# Fitting a nanobody to a winged helix-turn-helix regulator

The site on this bacterial winged helix-turn-helix transcriptional regulator poses a mixed chemical problem. Its helices set greasy side chains among lysines, so a binder must cover hydrocarbon while accommodating positive charge. Here the binder is a nanobody, whose three binding loops are CDR1, CDR2 and CDR3.

Target: MFGENGEKNQSDAKRASRILECLSSPIRLLIVCSLIDGAKNVSAFTSKIGTTKGNISQHLRILEDNGILESEKKGNKVFYSIKNKKIIKLIKEVKKVCQKEKL

Starting nanobody: QVQLVESGGGLVRPGGSLRLSCAASGSTSSIFAMGWYRQAPGKQRELVARIVLGENINYADSVKGRFTISRDNAKNAVYLQMNSLKPEDTAVYYCNANTWLNVWVDYWGQGTQVTVSS

A model of the two together, with the target as the first chain:
């Protein structure tokens, strides 16, 4: 439980771990990747990511609750965007790590 | 970049079967989805079957129960088993892939003709 005397020594490690855990889902990773170029509503993802609207909304909630995404209601639609722009840099580095030659 | 090559098309009688194959090459480790679309003369290209993350499968209603999509990750290939073929299945069938490096970009093969006629 948080309520400790060593909060500064371990809070960054726990925060980093939560961010990585949040991004470890392939569906959530795809959602974040799809938002690099700007805000989108839920319907923009469903045909491309190939899962239900309910499942997409659940993953968007997780990403928002962990500070990765933010949302804005415009009329009857909710749009999501990347809240912490440093996540974009992180994703780009992950892409570089994954781009290996198979020779 | 991803290159896709289809094979297995042909002429078949109604009620017959065909198996389409699609081999991917290039940056294949980044592929998160593969599938099949088709286009009949004078019509828009339409989804037939698609696999996302190797497990989430979506079929067009018109092919459910007759067509089966499968993927061989080791070979970077996707297959479409087409059973109980009907004249309305006549079309050029295109392999499609998407990568997580640019989610919105579609990669297409050149297509393979399937003709169902007596």
């Amino acid at each position: 439980m948080f309520g400790e005397n060593g909060e500064k020594n371990q809070s960054d490690a726990k925060r980093a771990s939560r961010i990585l855990e949040c991004l470890s889902s392939p569906i959530r990773l795809l959602i974040v990747c799809s938002l690099i170029d700007g805000a989108k509503n839920v319907s923009a993802f469903t045909s491309k990511i190939g899962t239900t609207k309910g499942n997409i909304s659940q993953h968007l909630r997780i990403l928002e609750d962990n500070g990765i995404l933010e949302s804005e209601k415009k009329g009857n639609k909710v749009f999501y965007s990347i809240k912490n722009k440093k996540i974009i840099k992180l994703i780009k580095e992950v892409k570089k790590v994954c781009q290996k030659e198979k020779l | 970049q991803v290159q896709l090559v289809e094979s297995g098309g042909g002429l078949v009688r109604p009620g017959g079967s065909l198996r389409l194959s699609c081999a991917a090459s290039g940056s294949t480790s980044s592929i998160f989805a593969m599938g099949w679309y088709r286009q009949a003369p004078g019509k828009q290209r339409e989804l037939v079957a698609r696999i996302v993350l190797g497990e989430n499968i979506n079929y067009a209603d018109s092919v459910k129960g007759r067509f089966t999509i499968s993927r061989d990750n080791a070979k970077n290939a996707v297959y479409l088993q087409m059973n109980s073929l009907k004249p309305e299945d006549t079309a050029v069938y295109y392999c499609n892939a998407n990568t997580w490096l640019n989610v919105w970009v579609d990669y297409w093969g050149q297509g393979t003709q399937v003709t169902v006629s007596s």

Nanobody numbering runs sequentially along the chain. All structures, and all verdicts on whether binding rises, falls or holds, are computed rather than measured. Each variant makes replacements in the current lead, initially the starting nanobody, and is compared with it.

## Variant 1

Q: What does F32W + N98W do?

A: It is expected to hurt. In CDR1, W32 keeps target L30 and trades K48 for L29, while W98 in CDR3 settles against target L30 and K48. Binder V103 loses target C33 but gains a backbone hydrogen bond to K48. These exchanges do not clearly explain the decline.

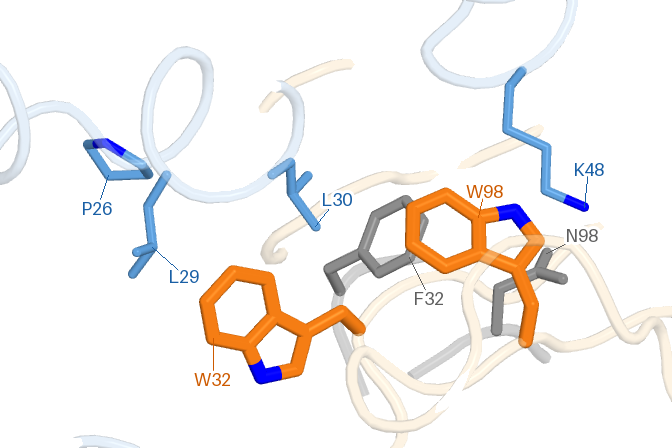
F32W + N98W near target L29, L30 and K48, with old side chains gray, new ones orange and target residues blue. Throughout, dashed lines are the polar contacts of just the one model drawn; some don't hold up in repeat predictions, and the text doesn't count them.

## Variant 2

Q: How does S29P + N102R + V103P fare?

A: The trio is expected to hurt. Neither P29 nor R102 holds a steady contact, and P103 rests on target L30 and C33. Binder W100 gains target L30 but leaves V94, K95 and C98, suggesting that CDR3 slips off that helix.

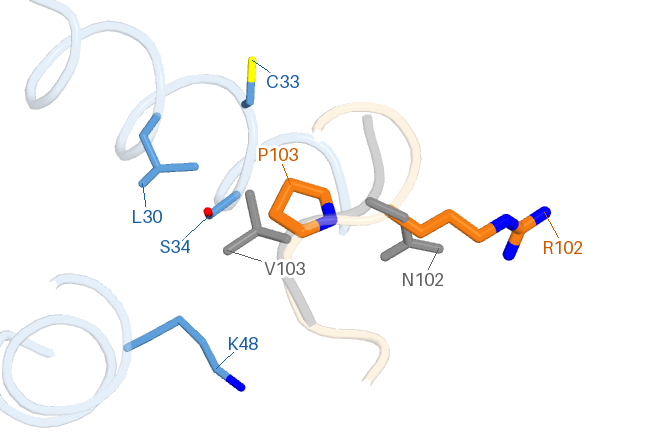
V103P + N102R near target L30, C33, S34 and K48.

## Variant 3

Q: What comes of S29R + W100Y + L101N?

A: Expect it to hurt greatly. R29 reaches target K102, but Y100 touches only L30, whereas tryptophan spanned L29, C33, V94, K95 and C98. N101 loses leucine's backbone hydrogen bond to target K95. The smaller ring and polar amide probably cover this largely greasy patch poorly.

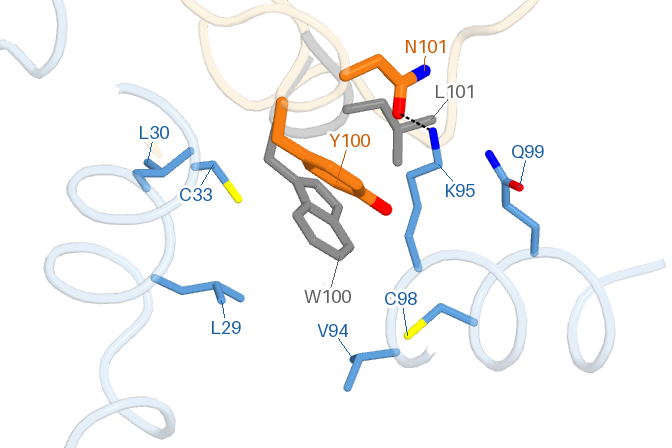
W100Y + L101N near target L29, C33, V94, K95 and C98.

## Variant 4

Q: Does F32Y + V103I + W104L improve matters?

A: No, it is expected to hurt. Y32 and I103 both contact target L30, but neither retains K48. L104 finds no steady partner, where tryptophan lay against target S34, K40, A44 and K48 and hydrogen-bonded to the S34 backbone. That lost coverage may be the cost. The starting nanobody remains the current lead.

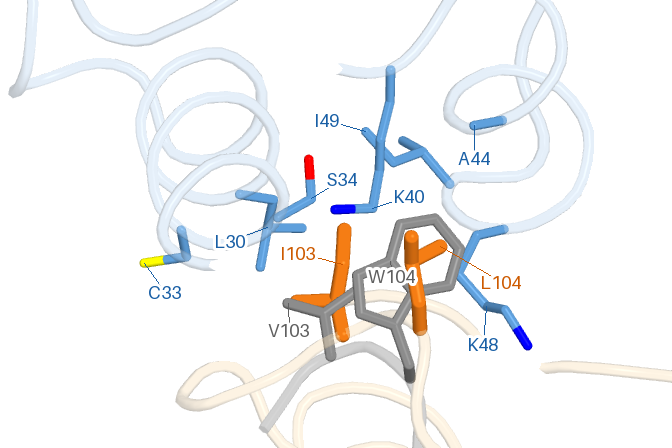
V103I + W104L near target S34, K40, A44 and K48.

## Variant 5

Q: What happens with T28Q + R50E + L101A?

A: This is expected to hurt severely, and no reliable binding arrangement emerges. In CDR2, R50 donated hydrogen bonds to the backbone of target S47 and K48, which glutamate's side chain cannot do. Alanine also offers target K95 less surface than L101 did. Either loss could matter.

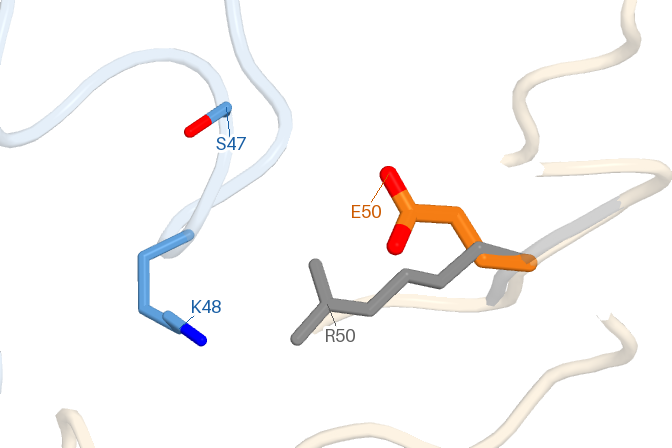
R50E near target S47 and K48, with the variant laid onto the earlier design's pose.

## Variant 6

Q: Where does L101Y + N102R + V103P lead?

A: It is expected to help, and becomes the current lead. Y101 gives up a backbone hydrogen bond but lies against target I36, I91, K92 and K95, whose branched side chains and lysine stems suit an aromatic ring. P103 covers target L30, C33 and S34, while R102 grazes D37. The latter two replacements also appeared in variant 2, which points toward tyrosine, although S29P clouds that comparison.

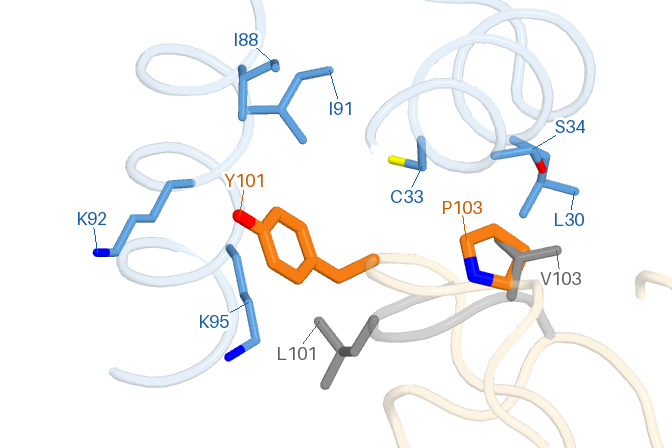
L101Y + V103P near target L30, C33, I91, K92 and K95.

## Variant 7

Q: What is the effect of F32W + W104L?

A: The pair is expected to help, and both replacements carry forward. W32 extends from target L30 to K48 and I49. L104 drops target A44 and F45 but holds S34, K40 and K48, unlike in variant 4. The remodelled CDR3 may seat leucine better.

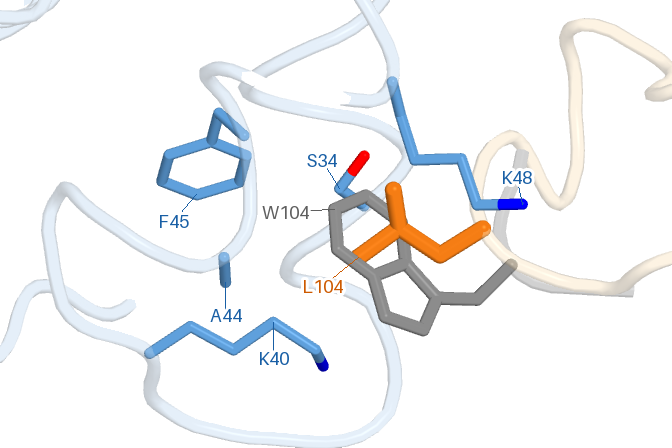
W104L near target S34, K40, A44, F45 and K48.

## Variant 8

Q: How about R50K + P103G + L104D?

A: It is expected to hurt badly, leaving the nanobody's placement uncertain. Lysine lacks the forked hydrogen-bonding head of R50, which engaged the target K48 backbone. Glycine removes the proline ring from target L30, C33 and S34, and aspartate replaces hydrocarbon beside K40 and K48. Their individual costs cannot be separated.

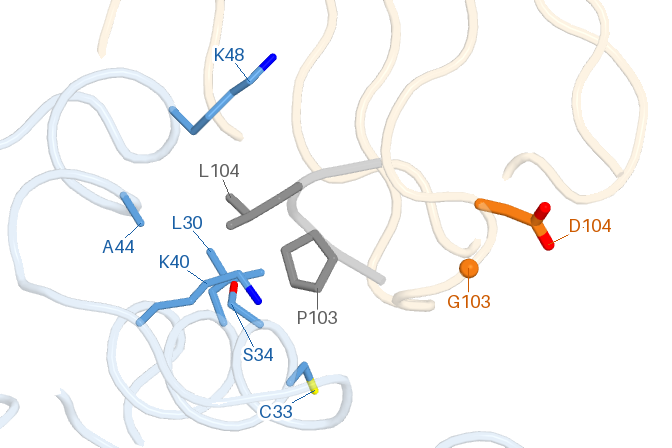
L104D + P103G near target L30, C33, K40 and K48, with the variant laid onto the earlier design's pose.

## Variant 9

Q: What follows from W32F + Y101L + L104W?

A: These reversions are expected to hurt. W104 hydrogen-bonds to target S34, but F32 keeps only L30, and L101 keeps only K95 of tyrosine's four partners. Uncovering target I36 and I91 plausibly outweighs the new bonds.

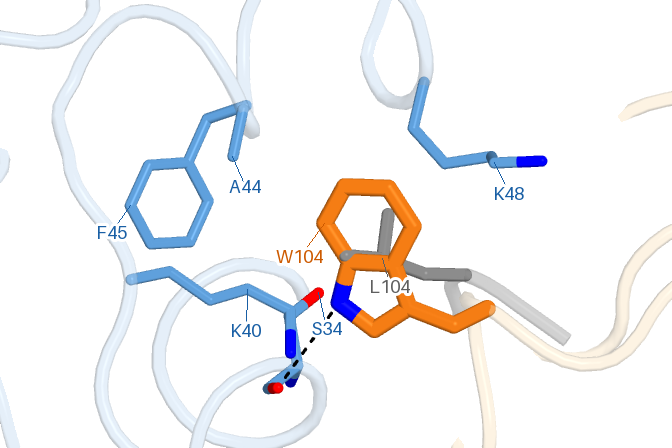
L104W near target S34, K40, A44 and K48.

## Variant 10

Q: And Y101L + P103V?

A: The pair is expected to hurt considerably. V103 touches the same target residues as proline. L101 regains its backbone hydrogen bond to target K95 but abandons I36, I91 and K92, and binder W100 trades target I91 for C98. Lost aromatic packing is a likely cause, perhaps alongside lost loop rigidity.

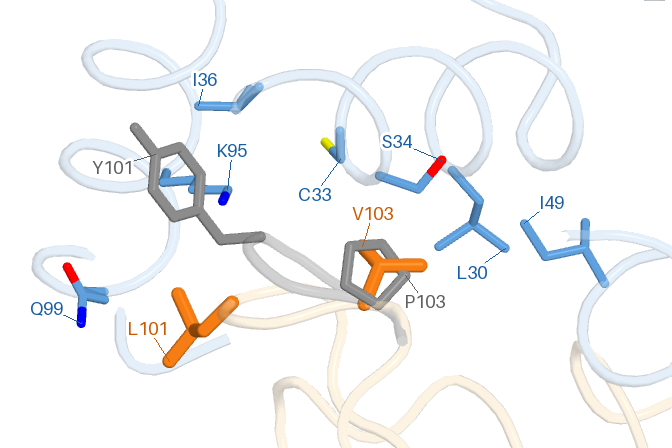
Y101L + P103V near target L30, C33, I36 and K95.

## Variant 11

Q: What does R50M + N58G + L104H bring?

A: It is expected to hurt a great deal. The nanobody shifts, with M50 touching target K48 and T52 but lacking arginine's hydrogen bond. G58 makes only glancing contact, and H104 leaves target S34, K40 and K48 to skim D37. New hydrogen bonds from binder N96 and N98 to target K48 apparently cannot compensate.

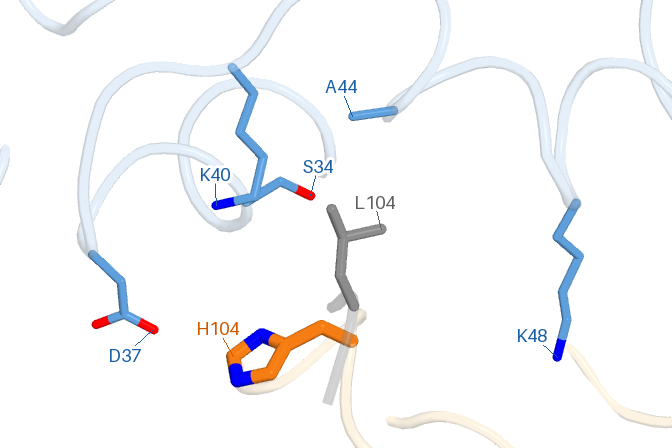
L104H near target S34, D37, K40 and K48.

## Variant 12

Q: How does W32F + G54D + N56S compare?

A: It is expected to help, making this the current lead. F32 keeps target L30 while releasing K48 and I49. In CDR2, D54 has no steady partner and S56 merely brushes target G50. The contacts at these positions do not explain the gain.

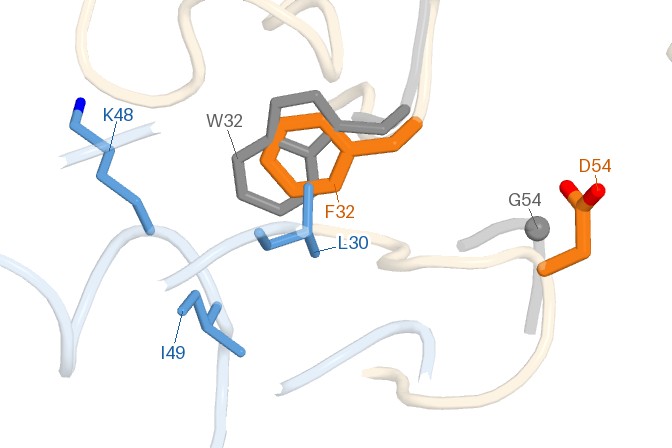
W32F + G54D near target L30, K48 and I49.

## Variant 13

Q: What results from Y101W + R102F?

A: Expect it to hurt sharply, with no dependable model of the complex. In the current lead, R102 rests on target I36 and forms a salt bridge with D37, a pairing phenylalanine cannot make. Tryptophan may also fit tyrosine's place less well.

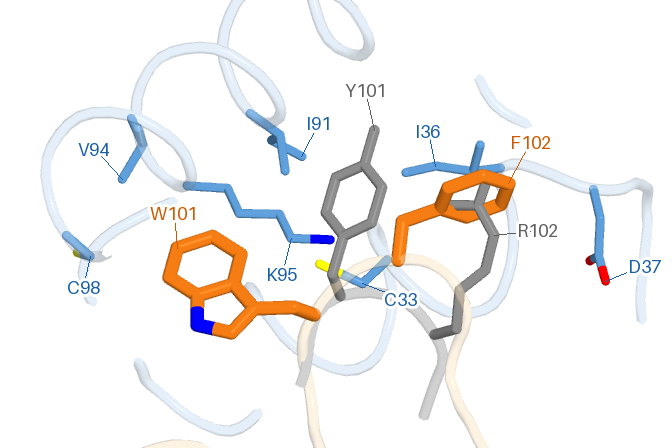
Y101W + R102F near target I36, D37, I91 and K95.

## Variant 14

Q: What is the verdict on R50Y + N58G + R102N?

A: It is expected to hurt heavily. None of the new residues keeps a steady contact. Both the hydrogen bond to the target K48 backbone and the salt bridge to D37 disappear, suggesting that at least one arginine's reach and charge matter.

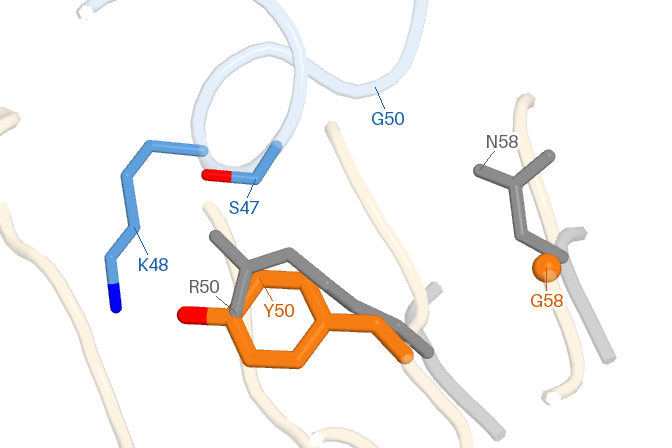
R50Y + N58G near target S47, K48 and G50.

## Variant 15

Q: Does L53Y + L104Q change the picture?

A: The pair is expected to hurt markedly. Y53 touches target P26 and L30, just as leucine did. Q104 adds hydrogen bonds to target S34 and the A44 backbone but loses K48. Polar groups must shed water to make such bonds, so the net return may be poor.

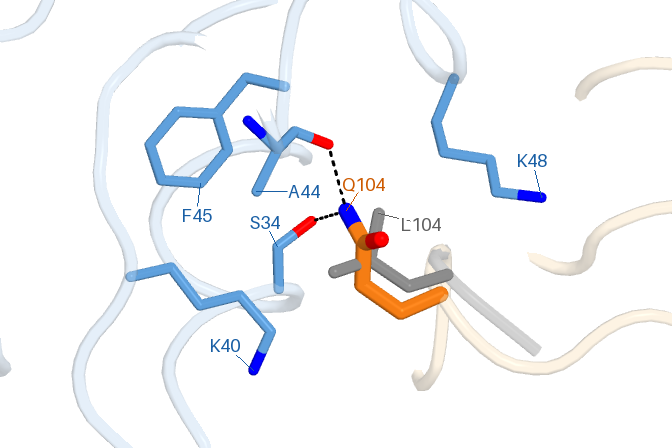
L104Q near target S34, K40, A44 and K48.

## Variant 16

Q: What about S56P + Y101W + L104Y?

A: Together they are expected to hurt substantially. P56 has no steady contact, W101 retains tyrosine's partners, and Y104 adds target A44. However, binder R102 loses target I36 and binder P103 loses target L30. The larger rings may displace the loop between them.

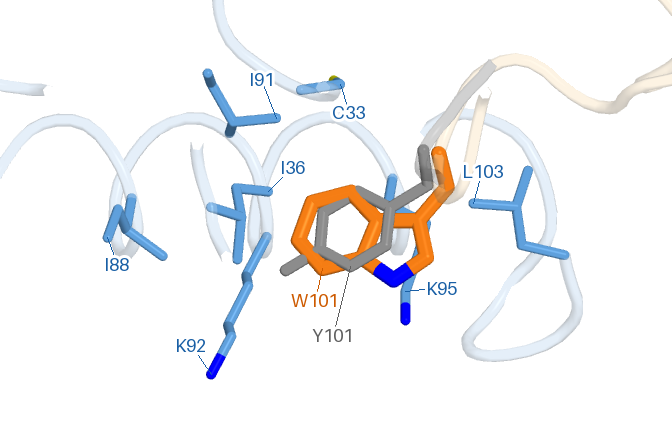
Y101W near target I36, I91, K92 and K95.

## Variant 17

Q: How does R50Y + L104N + D106P turn out?

A: It is expected to hurt severely, and the binding geometry is unresolved. In the current lead, target K48 meets all three positions through a backbone hydrogen bond from R50, packing from L104 and a salt bridge from D106. Changing them together probably dismantles that grip.

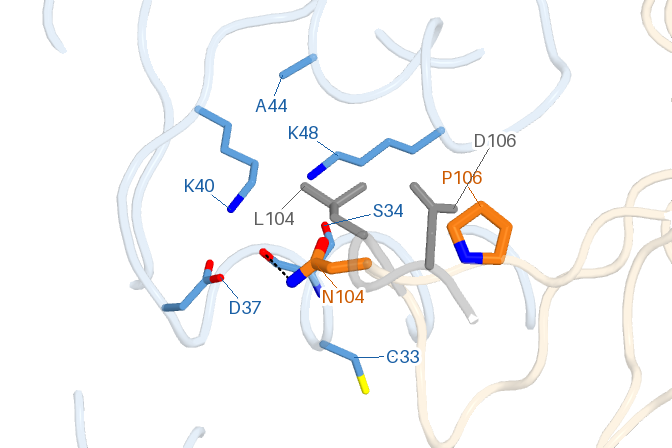
L104N + D106P near target S34, K40 and K48.

## Variant 18

Q: What does R50K + L53I + L104P do?

A: It is expected to hurt greatly, with no trustworthy placement on the target. Lysine may not reproduce arginine's bond to target K48, isoleucine reshapes the contact with P26 and L30, and proline constrains the loop beside S34. Any of these could contribute.

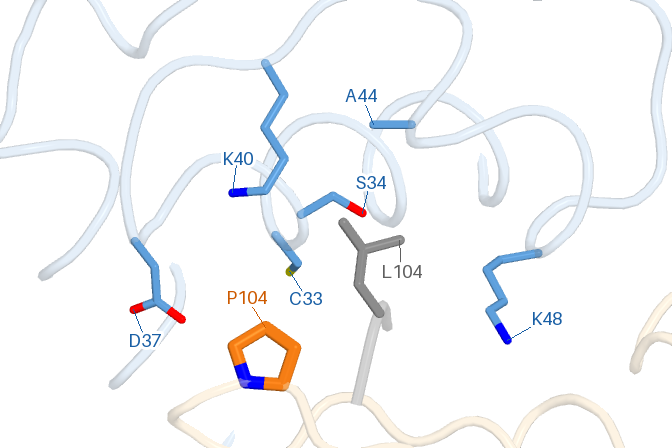
L104P near target S34, K40 and K48, with the variant laid onto the earlier design's pose.

## What this target wants

The best design overall is variant 12, which carries G54D + N56S + L101Y + N102R + V103P + W104L relative to the start. Its interface is confidently modelled, and it is predicted to bind far better than the starting nanobody.

Final nanobody: QVQLVESGGGLVRPGGSLRLSCAASGSTSSIFAMGWYRQAPGKQRELVARIVLDESINYADSVKGRFTISRDNAKNAVYLQMNSLKPEDTAVYYCNANTWYRPLVDYWGQGTQVTVSS

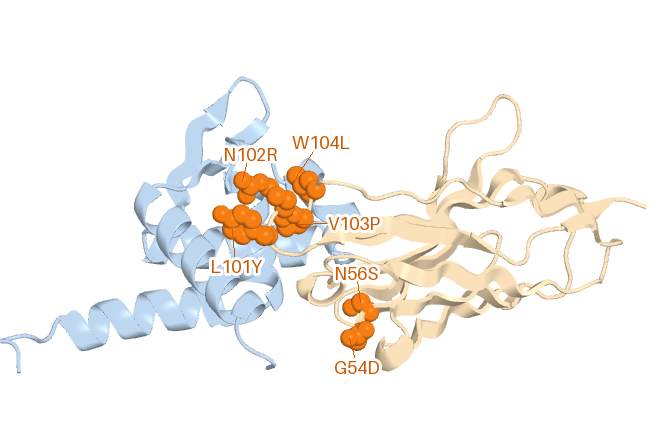
The final complex, with the target pale blue, the binder pale orange and side chains that differ from the start as orange spheres.

The predictions favor a CDR3 that covers the target's helices with rings. Binder W100 spans target L29, C33, I91, V94 and K95, and binder Y101 covers target I36, I91, K92 and K95. Compact P103 sits over target L30, C33 and S34, followed by nonpolar L104 against S34 and the lysines K40 and K48. From the other loops, hydrophobic F32, V52 and L53 collectively cover target P26, L30 and I49.

They also favor specific polar partners: binder R50 for the backbone of target K48, binder D106 for that lysine's charge, and binder R102 for target D37.

Because replacements came in groups, the cautions are inferences. The predictions disfavor replacing R50 or R102, shrinking W100, moving away from tyrosine at binder position 101, or putting a polar residue at 104 in this loop. Extra hydrogen bonds appear to be a poor trade when they cost existing packing.